This is a study of a single-domain antibody (a nanobody, or VHH) designed against a RelE-family toxin from Streptomyces, the toxin half of a type II toxin-antitoxin pair. Each round asks whether one or more substitutions improve on the reference, meaning the best design so far. Every structure and every verdict on binding here is a computed prediction from a modelled interface, not a laboratory measurement.

Target sequence: MASTPRFTTTAQSALHALSPDVLQRYWTEIQSIAADPYGKGRPLRGIEDPYDRVLSFGDGWIRYSVRPLEEPEVLITDLDWYTL

Starting design: QVQLVESGGGSVQAGGSLRLSCAASGTTSSIKTYGWFRQAPGKEREGVAALKASVDIPYYADSVKGRFTVSLDNAKNTVYLQMNSLKPEDTALYYCAATTTRGGGILKPEKYAYWGQGTQVTVSA

Predicted structure:
């Protein structure tokens, strides 16, 4: 279980642009990352830092980093989505 | 501004392979998504594959899944489209595209702001 996630300026701006329904979906996924920071998502391919991670869910993704402390710290660094 | 230049097109027999390249230049750090599109004579431009630039998450049209692979070389700012098991119906002018905005239609050409001039792919029976 991680402490309350923090957000970069980039991630904050992306979140603030979301509609209420989409934001609720993203918030649920962000909380799932905080509940299981090492079990959710995957390490970002091609990056040497194994704690730079991405969680993909349906049409969207969240990029985040985990500081591997006794109580892990989660930083949400970016997010995006798509429609088909 | 972003500039995109495709290369790697050509002629190949059915069942063959080609790799297309798309070299990006300009303000490439602002690119959110790269797309590959194609247009056959008399048809509308259609999305083939896309890649979210900051993460390794590709998307494919159903007609190319399992045969085509999109990838990005960040060091070279170059997007690739590996095309295997090519069919005559893959014959088209292939375009690289990019957008700097979040969201939108991942395989919808109207959502992409920057376009290359295209590279021809011809697949003979």
């Amino acid at each position: 279980m991680a402490s309350t996630p923090r957000f970069t300026t980039t991630a904050q701006s992306a979140l603030h642009a979301l509609s209420p329904d989409v934001l609720q979906r993203y918030w649920t996924e962000i909380q799932s990352i905080a509940a299981d920071p090492y079990g959710k998502g995957r390490p970002l391919r091609g990056i040497e830092d194994p704690y730079d991670r991405v969680l993909s869910f349906g049409d969207g993704w969240i990029r985040y980093s985990v500081r591997p402390l006794e109580e892990p710290e989660v930083l949400i660094t970016d997010l995006d989505w798509y429609t088909l | 501004q972003v500039q995109l230049v495709e290369s790697g097109g050509g002629s190949v027999q059915a069942g063959g392979s080609l790799r297309l390249s798309c070299a990006a230049s300009g303000t490439t750090s602002s690119i959110k998504t790269y797309g590959w599109f194609r247009q056959a004579p008399g048809k509308e431009r259609e999305g083939v594959a896309a890649l979210k630039a900051s993460v390794d998450i590709p998307y494919y049209a159903d007609s190319v899944k399992g045969r085509f692979t999109v990838s990005l070389d960040n060091a070279k700012n170059t997007v690739y489209l590996q095309m295997n098991s090519l069919k005559p119906e893959d014959t088209a002018l292939y375009y690289c595209a990019a957008t700097t905005t979040r969201g939108g239609g991942i395989l919808k050409p109207e959502k992409y702001a920057y376009w290359g001039q295209g590279t021809q792919v011809t697949v003979s029976a």

Residues are numbered sequentially along each chain. The starting design is modelled with two of its loops on the target, CDR2 and CDR3. In CDR2, Lys52 forms a salt bridge with the target's Asp80 and a hydrogen bond to the backbone of Trp81. Val55 rests against the target's Leu44, Val54, Trp61 and Arg63, Asp56 pairs with Arg45, Ile57 meets Trp61, and Tyr59 meets Tyr82. In CDR3, Arg102 forms a salt bridge with the target's Asp78, while Gly103, Gly104, Gly105 and Ile106 run along Asp80, Trp81 and Thr83, mostly through backbone hydrogen bonds. Ile106 also covers Tyr82.

Round 1: positions 52, 103 and 108

Is the binder predicted to bind the target better with glutamine in place of Lys52 in CDR2, and leucine in place of Gly103 and phenylalanine in place of Lys108 in CDR3?

Result: No, about the same, so the reference stays as it is. Gln52 gives up the salt bridge with the target's Asp80 and instead hydrogen-bonds to Tyr82. Leu103 loses the glycine's backbone bonds to Asp80 and Trp81. Phe108, however, now covers Leu84, as does its neighbor Leu107. The new greasy contact at Leu84 perhaps offsets the polar losses.

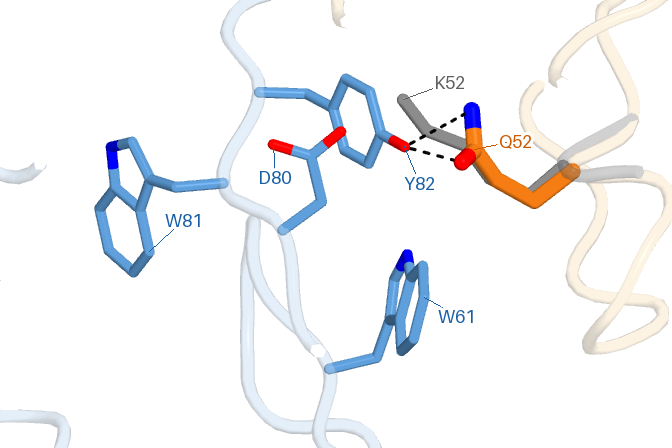
Close-up of glutamine in place of Lys52, with the old side chain in gray, the new one in orange and the target's Trp61, Asp80, Trp81 and Tyr82 in blue. Throughout, dashed lines are the polar contacts of just the one model drawn; only those that persist from model to model count as bonds in the text.

Round 2: position 56

Is predicted binding to the target enhanced by the variant with asparagine in place of Asp56, in CDR2?

Result: No, it is essentially unaltered, and the reference is kept. Asp56 forms a salt bridge with the target's Arg45. Asn56 has no charge to offer, loses that pairing and only grazes Arg42. The model also drops Lys52's bond to the Trp81 backbone, while Lys52 gains contact with Tyr82. Since the prediction hardly moves, the salt bridge with Arg45 probably contributes little.

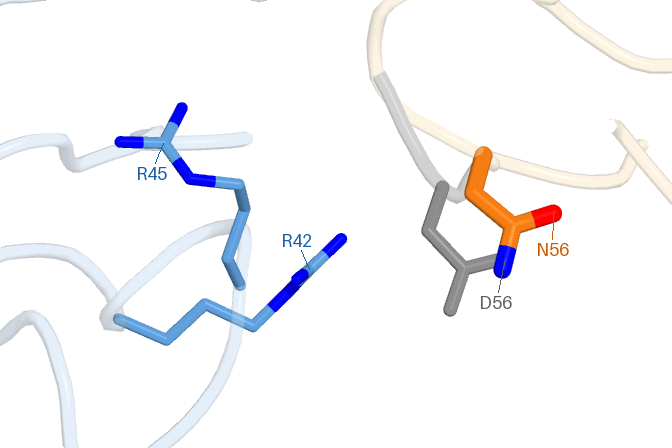
Close-up of asparagine in place of Asp56, with the target's Arg42 and Arg45.

Round 3: positions 52, 59 and 104

Assuming the variant with arginine in place of Lys52, methionine in place of Tyr59 and proline in place of Gly104 were built, would it be expected to beat the reference at binding the target?

Result: Probably not; it would fall short, and the reference stands. Lys52 and Tyr59 lie in CDR2, against the target's Asp80 and Tyr82; Gly104 lies in CDR3 and bonds through its backbone to Thr83. The model of the variant is too uncertain for its new contacts to be read. Proline is a poor partner for backbone hydrogen bonding, which may hurt at 104, but the three changes are not separated.

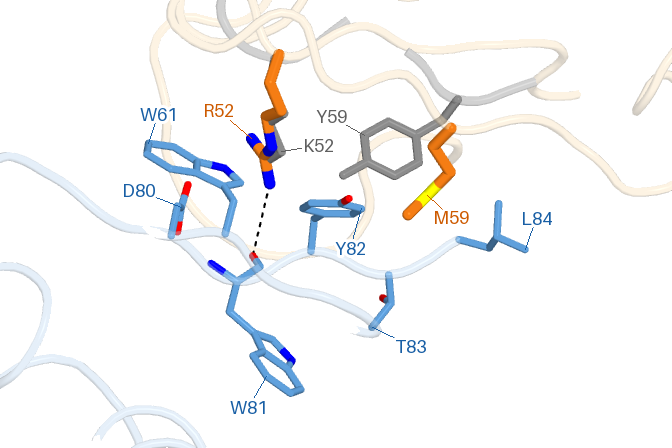
Close-up of arginine in place of Lys52 and methionine in place of Tyr59, with the target's Trp61, Asp80, Trp81, Tyr82, Thr83 and Leu84.

Round 4: positions 29, 54 and 111

How does the combination of phenylalanine in place of Ser29 (CDR1), glutamate in place of Ser54 (CDR2) and arginine in place of Lys111 (CDR3) look for predicted binding?

Result: Poor; binding is expected to deteriorate, so nothing carries forward. Positions 29 and 111 have no steady contact with the target before or after. At 54, the serine's backbone bond to the target's Arg63 gives way to a glutamate salt bridge with the same arginine. But Glu54 also sits near Asp78, and two negative charges repel, which may cancel the gain. Arg102 loses its contacts with Ala14 and Trp81 as well.

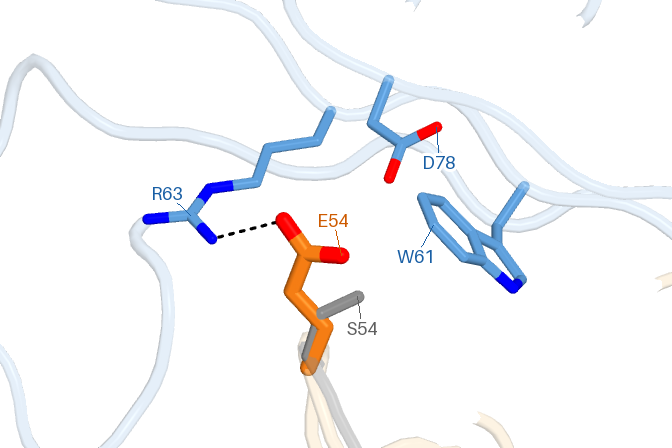
Close-up of glutamate in place of Ser54, with the target's Trp61, Arg63 and Asp78.

Round 5: positions 102, 103 and 106

If the variant with tyrosine in place of Arg102, leucine in place of Gly103 and leucine in place of Ile106 were made, would it be predicted to lose grip on the target?

Result: Yes, its grip would loosen greatly, and the reference remains. All three positions are in CDR3. Arg102 forms the salt bridge with the target's Asp78 and reaches the Leu79 backbone, and Gly103 and Ile106 bond through their backbones to the strand beside it. No dependable arrangement emerges for the variant. Tyrosine lacks arginine's positive charge, so the salt bridge could not survive; how much of the fall that explains is unknown.

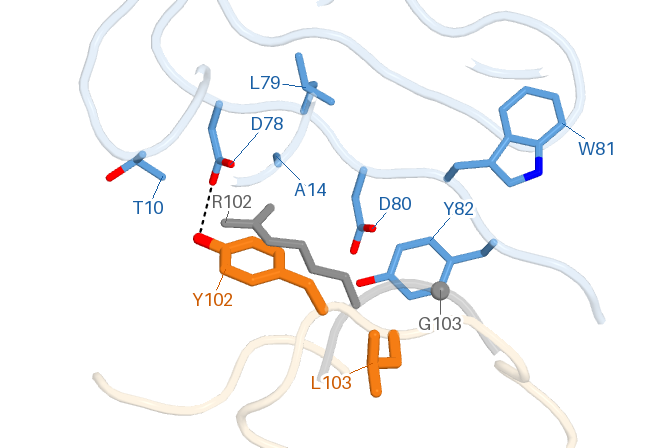
Close-up of tyrosine in place of Arg102 and leucine in place of Gly103, with the target's Thr10, Ala14, Asp78, Leu79, Asp80, Trp81 and Tyr82.

Round 6: position 55

Does tyrosine in place of Val55, in CDR2, make this binder a weaker predicted binder of the target?

Result: Yes, much weaker, and valine stays in the reference. Val55 is a small, greasy side chain touching four target residues: Leu44, Val54, Trp61 and Arg63. With tyrosine the model loses its confidence in the interface, so no replacement contacts can be described. This is a lone substitution, so the drop belongs to it. The likely reason is size: tyrosine is far bulkier than valine.

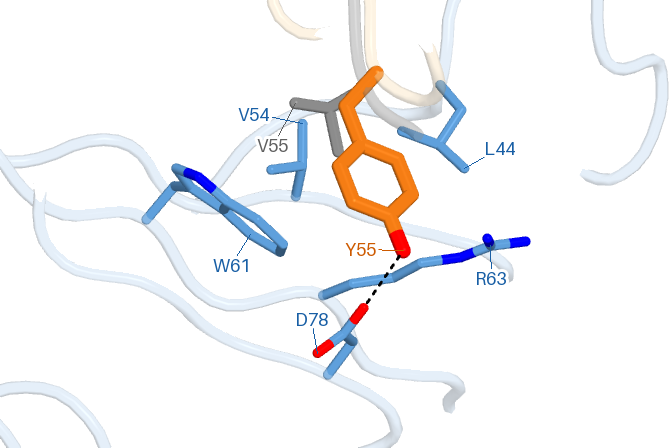
Close-up of tyrosine in place of Val55, with the target's Leu44, Val54, Trp61, Arg63 and Asp78.

Round 7: positions 52, 55 and 56

Is the binder predicted to bind the target better with methionine in place of Lys52, tryptophan in place of Val55 and tryptophan in place of Asp56, all in CDR2?

Result: No, much worse, and the reference is unchanged. Before the change, Lys52 pairs with the target's Asp80, Val55 fills its greasy spot, and Asp56 pairs with Arg45. Afterwards the predicted placement is unreliable. Tryptophan at 55 is even larger than the tyrosine of Round 6, so bulk may again be the trouble, though the other two changes could share the blame.

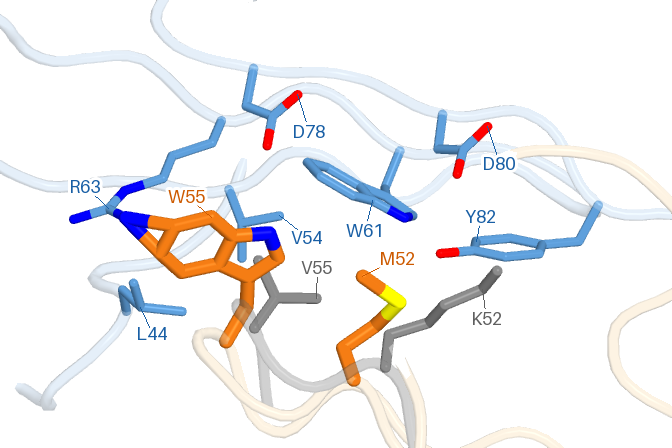
Close-up of tryptophan in place of Val55 and methionine in place of Lys52, with the target's Leu44, Val54, Trp61, Arg63, Asp78, Asp80 and Tyr82.

Round 8: positions 59, 103 and 108

Is predicted binding to the target enhanced by the variant with isoleucine in place of Tyr59 (CDR2), and methionine in place of Gly103 and valine in place of Lys108 (both CDR3)?

Result: No, it is diminished, and the reference holds. Ile59 still covers the target's Tyr82, and Val108 grazes Leu84 much as the lysine did. Met103 loses the backbone bonds to Asp80 and Trp81, and Arg102 lets go of Ala14 and Trp81. Those losses may outweigh a new backbone bond from Gly105 to Thr83. Still, Leu103 lost the same bonds in Round 1 without a net cost, so the cause stays open.

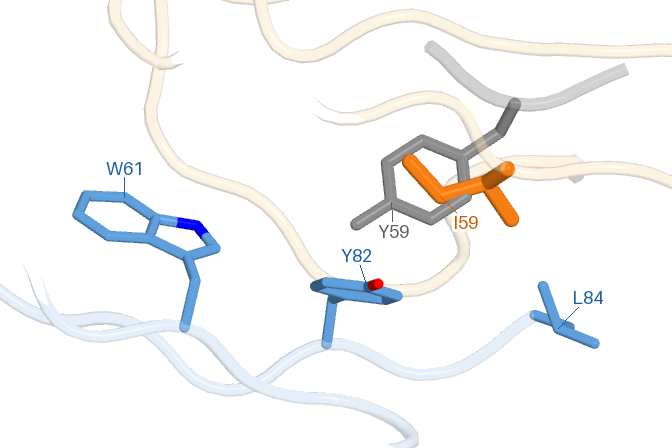
Close-up of isoleucine in place of Tyr59, with the target's Trp61, Tyr82 and Leu84.

Round 9: positions 52, 106 and 107

Assuming the variant with phenylalanine in place of Lys52 (CDR2), leucine in place of Ile106 and phenylalanine in place of Leu107 (both CDR3) were built, would it be expected to beat the reference at binding the target?

Result: Most likely, yes, and by a large margin; all three substitutions enter the reference. Phe52 gives up the salt bridge with the target's Asp80 but lies against Trp61, Asp80 and Tyr82. Leu106 keeps its backbone bonding with Thr83 and its contact with Tyr82, and adds Leu84. Phe107 also reaches Leu84, which Leu107 did not. The gain plausibly comes from more greasy and aromatic contact, but this round cannot divide the credit.

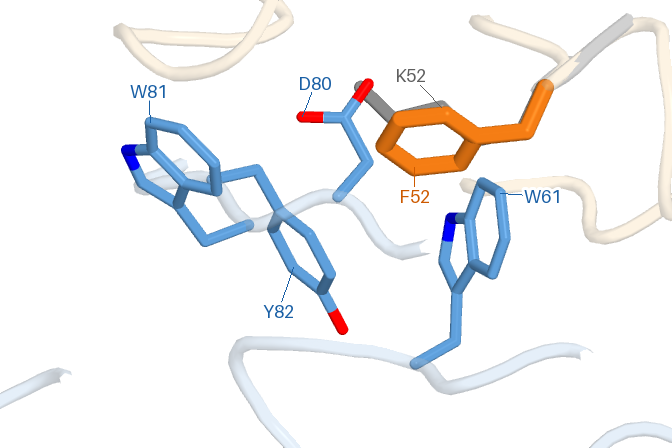
Close-up of phenylalanine in place of Lys52, with the target's Trp61, Asp80, Trp81 and Tyr82.

Round 10: positions 55, 103 and 107

How does the combination of leucine in place of Val55 (CDR2), valine in place of Gly103 and glutamate in place of Phe107 (both CDR3) look for predicted binding?

Result: Poor; binding is expected to deteriorate sharply, and the reference stays. It loses a snug valine, a glycine bonded through its backbone to the target's Asp80 and Trp81, and a phenylalanine resting on Leu84. The resulting pose cannot be trusted in detail. A charged glutamate is ill suited to greasy Leu84, one possible reason among three untested ones.

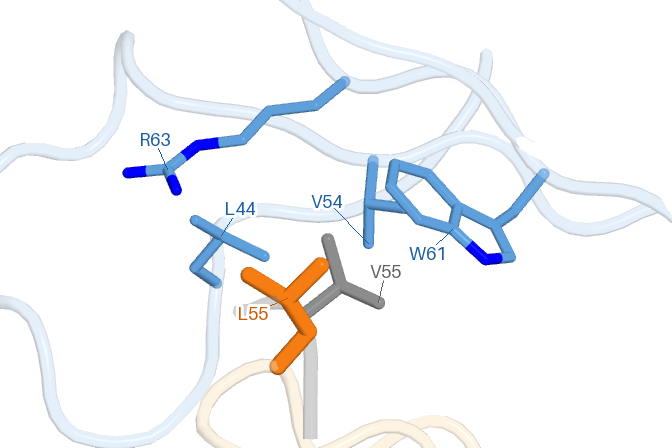
Close-up of leucine in place of Val55, with the target's Leu44, Val54, Trp61 and Arg63.

Round 11: positions 57, 106 and 107

If the variant with histidine in place of Ile57 (CDR2), methionine in place of Leu106 and leucine in place of Phe107 (both CDR3) were made, would it be predicted to lose grip on the target?

Result: No, its grip stays about the same, and the reference is not replaced. His57 touches the target's Trp61 only lightly, Met106 keeps Tyr82 and the Thr83 backbone bonding but loses Leu84, and Leu107 loses Leu84 too. Meanwhile Ser54 gains a hydrogen bond to Asp78, and Asp56 gains contacts with Arg42 and Arg45. These polar gains may balance the greasy losses.

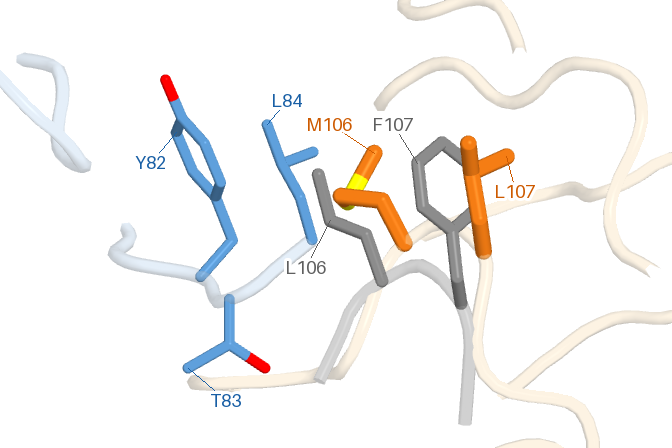
Close-up of methionine in place of Leu106 and leucine in place of Phe107, with the target's Tyr82, Thr83 and Leu84.

Round 12: position 52

Does lysine in place of Phe52, in CDR2, make this binder a weaker predicted binder of the target?

Result: Yes, much weaker, so Phe52 stays. Lys52 recovers the salt bridge with the target's Asp80 and still touches Tyr82, but contact with Trp61 is gone, and Arg102 loses Trp81. Because nothing else changes, this round isolates position 52: in this reference, an aromatic side chain seems worth more than a charge, probably because its neighbors Trp61 and Tyr82 are aromatic too.

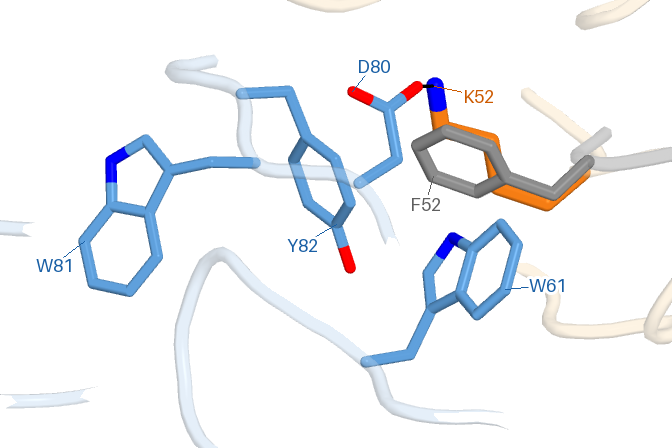
Close-up of lysine in place of Phe52, with the target's Trp61, Asp80, Trp81 and Tyr82.

Round 13: position 103

Is the binder predicted to bind the target better with methionine in place of Gly103, in CDR3?

Result: No, worse, and glycine is retained. Gly103 bonds through its backbone to the target's Asp80 and Trp81; Met103 merely brushes both. Arg102 loses Trp81, and Gly104 bonds differently to Thr83. With a single substitution, the decline is methionine's, and the likeliest reason is that its flexible, nonpolar side chain does not repay the lost hydrogen bonds.

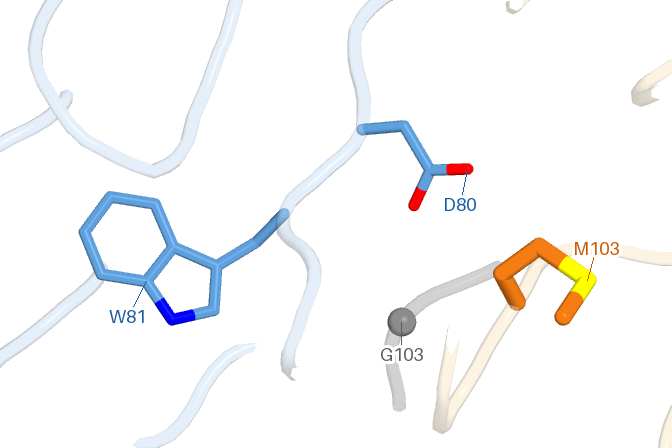
Close-up of methionine in place of Gly103, with the target's Asp80 and Trp81.

Round 14: positions 54, 103 and 106

Is predicted binding to the target enhanced by the variant with tyrosine in place of Ser54 (CDR2), and phenylalanine in place of Gly103 and alanine in place of Leu106 (both CDR3)?

Result: No, it is strongly diminished, and the reference stands. Tyr54 gains the target's Trp61, and Phe103 gains Ala14 while keeping a backbone bond to Asp80. Against that, Ala106 loses Leu84, and Arg102 loses Ala14 and Asp80. Alanine's small side chain may leave too little greasy contact, though the round does not isolate it.

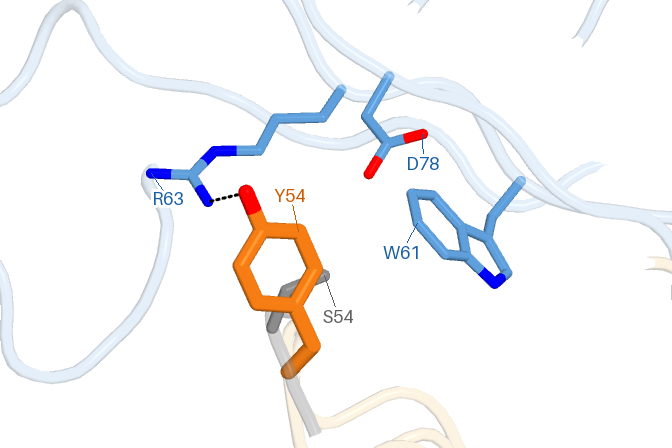
Close-up of tyrosine in place of Ser54, with the target's Trp61, Arg63 and Asp78.

Round 15: position 53

Assuming the variant with proline in place of Ala53, in CDR2, were built, would it be expected to beat the reference at binding the target?

Result: Most likely, yes, and Pro53 joins the reference. Neither alanine nor proline has a steady contact with the target, so the contacts do not explain the gain. Proline is more rigid than alanine, and a steadier loop is one possible reason.

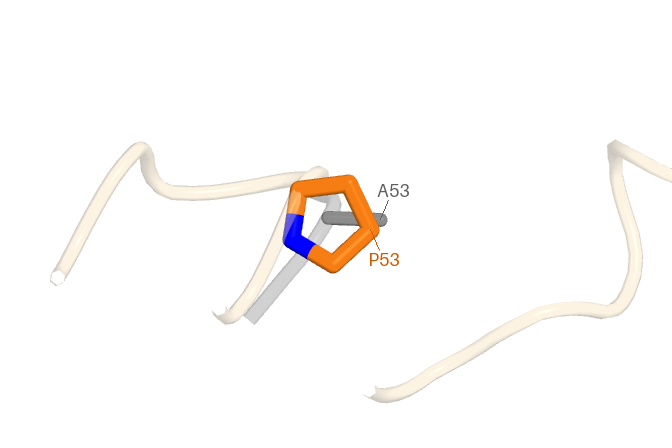
Close-up of proline in place of Ala53, with no target residue close enough to be drawn.

Round 16: positions 56, 59 and 103

How does the combination of asparagine in place of Asp56, lysine in place of Tyr59 (both CDR2) and tyrosine in place of Gly103 (CDR3) look for predicted binding?

Result: Promising: binding is expected to improve, and all three enter the reference. Asn56 makes a backbone bond to the target's Arg42. Lys59 keeps its hydrogen bond and contact with Tyr82 but leaves Leu84. Tyr103 keeps a backbone bond to Asp80, adds a side-chain bond to the Ala14 backbone, and covers Leu18, Asp80 and Trp81. Tyrosine, both aromatic and polar, may supply much of the gain, but the round does not prove it.

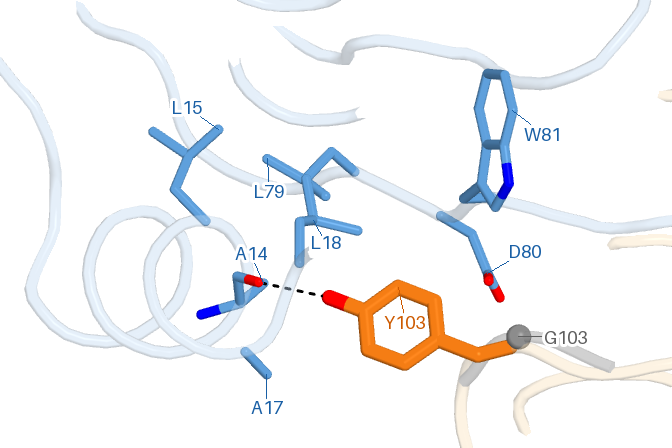
Close-up of tyrosine in place of Gly103, with the target's Ala14, Leu15, Ala17, Leu18, Leu79, Asp80 and Trp81.

Round 17: position 106

If the variant with asparagine in place of Leu106, in CDR3, were made, would it be predicted to lose grip on the target?

Result: Yes, its grip would loosen greatly, and Leu106 stays. Leucine covers the target's Tyr82 and Leu84 and bonds backbone to backbone with Thr83. Asn106 has only Thr83. Nearby, Lys59 loses its bond to Tyr82, Gly104 its backbone pairing with Thr83, and Phe107 its contact with Leu84. A polar side chain is probably a poor match for this greasy patch.

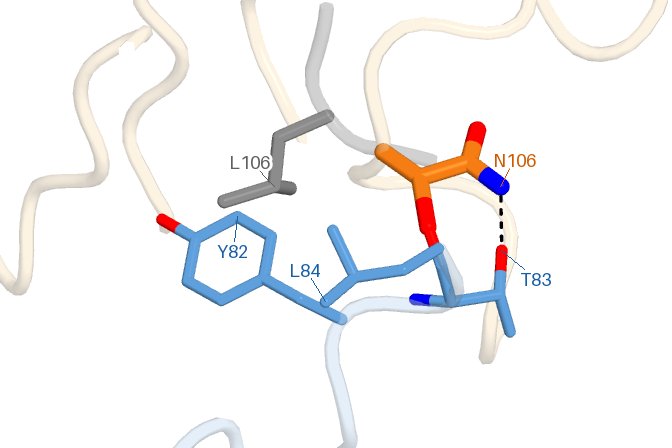
Close-up of asparagine in place of Leu106, with the target's Tyr82, Thr83 and Leu84.

Round 18: positions 52, 103 and 106

Does the combination of tyrosine in place of Phe52 (CDR2), phenylalanine in place of Tyr103 and valine in place of Leu106 (both CDR3) make this binder a weaker predicted binder of the target?

Result: Yes, weaker, and the reference is kept. Tyr52 and Val106 touch the same target residues as their predecessors. Phe103 still reaches Ala14, Leu18 and Trp81 and adds Ala17, but its side chain no longer bonds to the Ala14 backbone. Phenylalanine has no hydroxyl group, so that loss is a plausible cause, though not an isolated one.

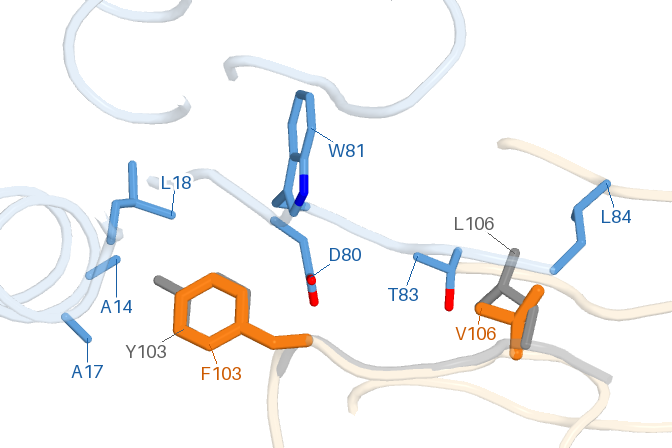
Close-up of phenylalanine in place of Tyr103 and valine in place of Leu106, with the target's Ala14, Ala17, Leu18, Asp80, Trp81, Thr83 and Leu84.

Round 19: position 106

Is the binder predicted to bind the target better with methionine in place of Leu106, in CDR3?

Result: No, much worse, and leucine remains. Met106 keeps every listed contact: the target's Tyr82 and Leu84, and the backbone bonding with Thr83. The contacts therefore do not account for the drop. Methionine's more flexible side chain may be a poorer fit, but that is only a guess.

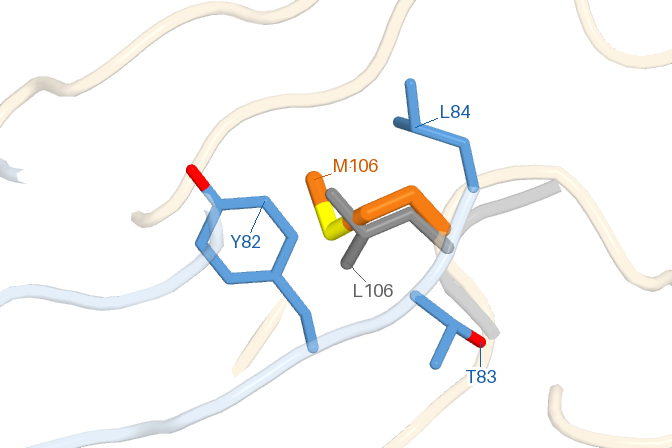
Close-up of methionine in place of Leu106, with the target's Tyr82, Thr83 and Leu84.

The best design is therefore the reference left by Round 16, predicted to bind far better than the start. It carries Phe52, Pro53, Asn56, Lys59, Tyr103, Leu106 and Phe107.

Final design: QVQLVESGGGSVQAGGSLRLSCAASGTTSSIKTYGWFRQAPGKEREGVAALFPSVNIPKYADSVKGRFTVSLDNAKNTVYLQMNSLKPEDTALYYCAATTTRYGGLFKPEKYAYWGQGTQVTVSA

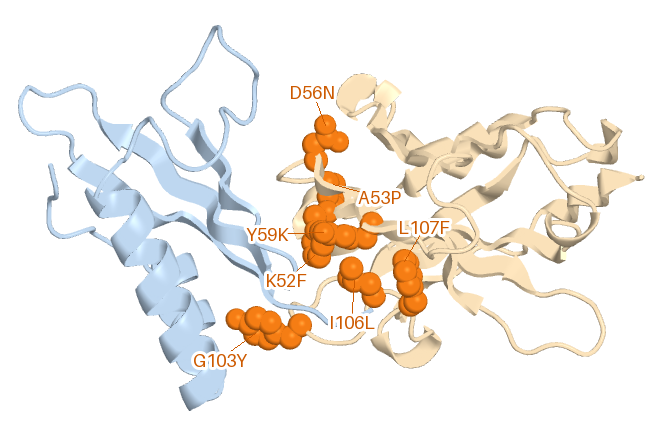
The whole final complex, with the target in pale blue, the binder in pale orange and the side chains that differ from the start as orange spheres.

What does this target want from a binder, as far as the predictions go? They favor an aromatic side chain at 52, facing the target's Trp61 and Tyr82. Phenylalanine has the clearest support, since returning to lysine alone costs a great deal; tyrosine was tried only in company.

At 55 they favor keeping valine. Tyrosine alone is strongly disfavored, and the combinations containing tryptophan or leucine also do badly. At 106 they favor leucine, over the target's Tyr82 and Leu84. Asparagine and methionine each fail alone in the later reference, although methionine sat in an even combination earlier, so context matters.

Position 103 rewards care. Methionine alone is worse than glycine, and tyrosine appears in a winning combination, where it bonds and covers surface at once. Phenylalanine and smaller greasy residues never appear in an improved one. Phenylalanine at 107, against Leu84, also arrives with a gain, but its own share is unknown.

Arg102 is best kept for its salt bridge with the target's Asp78, though its one replacement was tested alongside others. Asparagine at 56 is neutral alone, lysine at 59 is supported only in combination, and proline at 53 helps alone for reasons the contacts do not show.

What to avoid, on these predictions, is bulk at 55, a polar side chain at 106, and trading the aromatic at 52 for a charge. More broadly, a contact kept is no guarantee of binding kept, as methionine at 106 shows.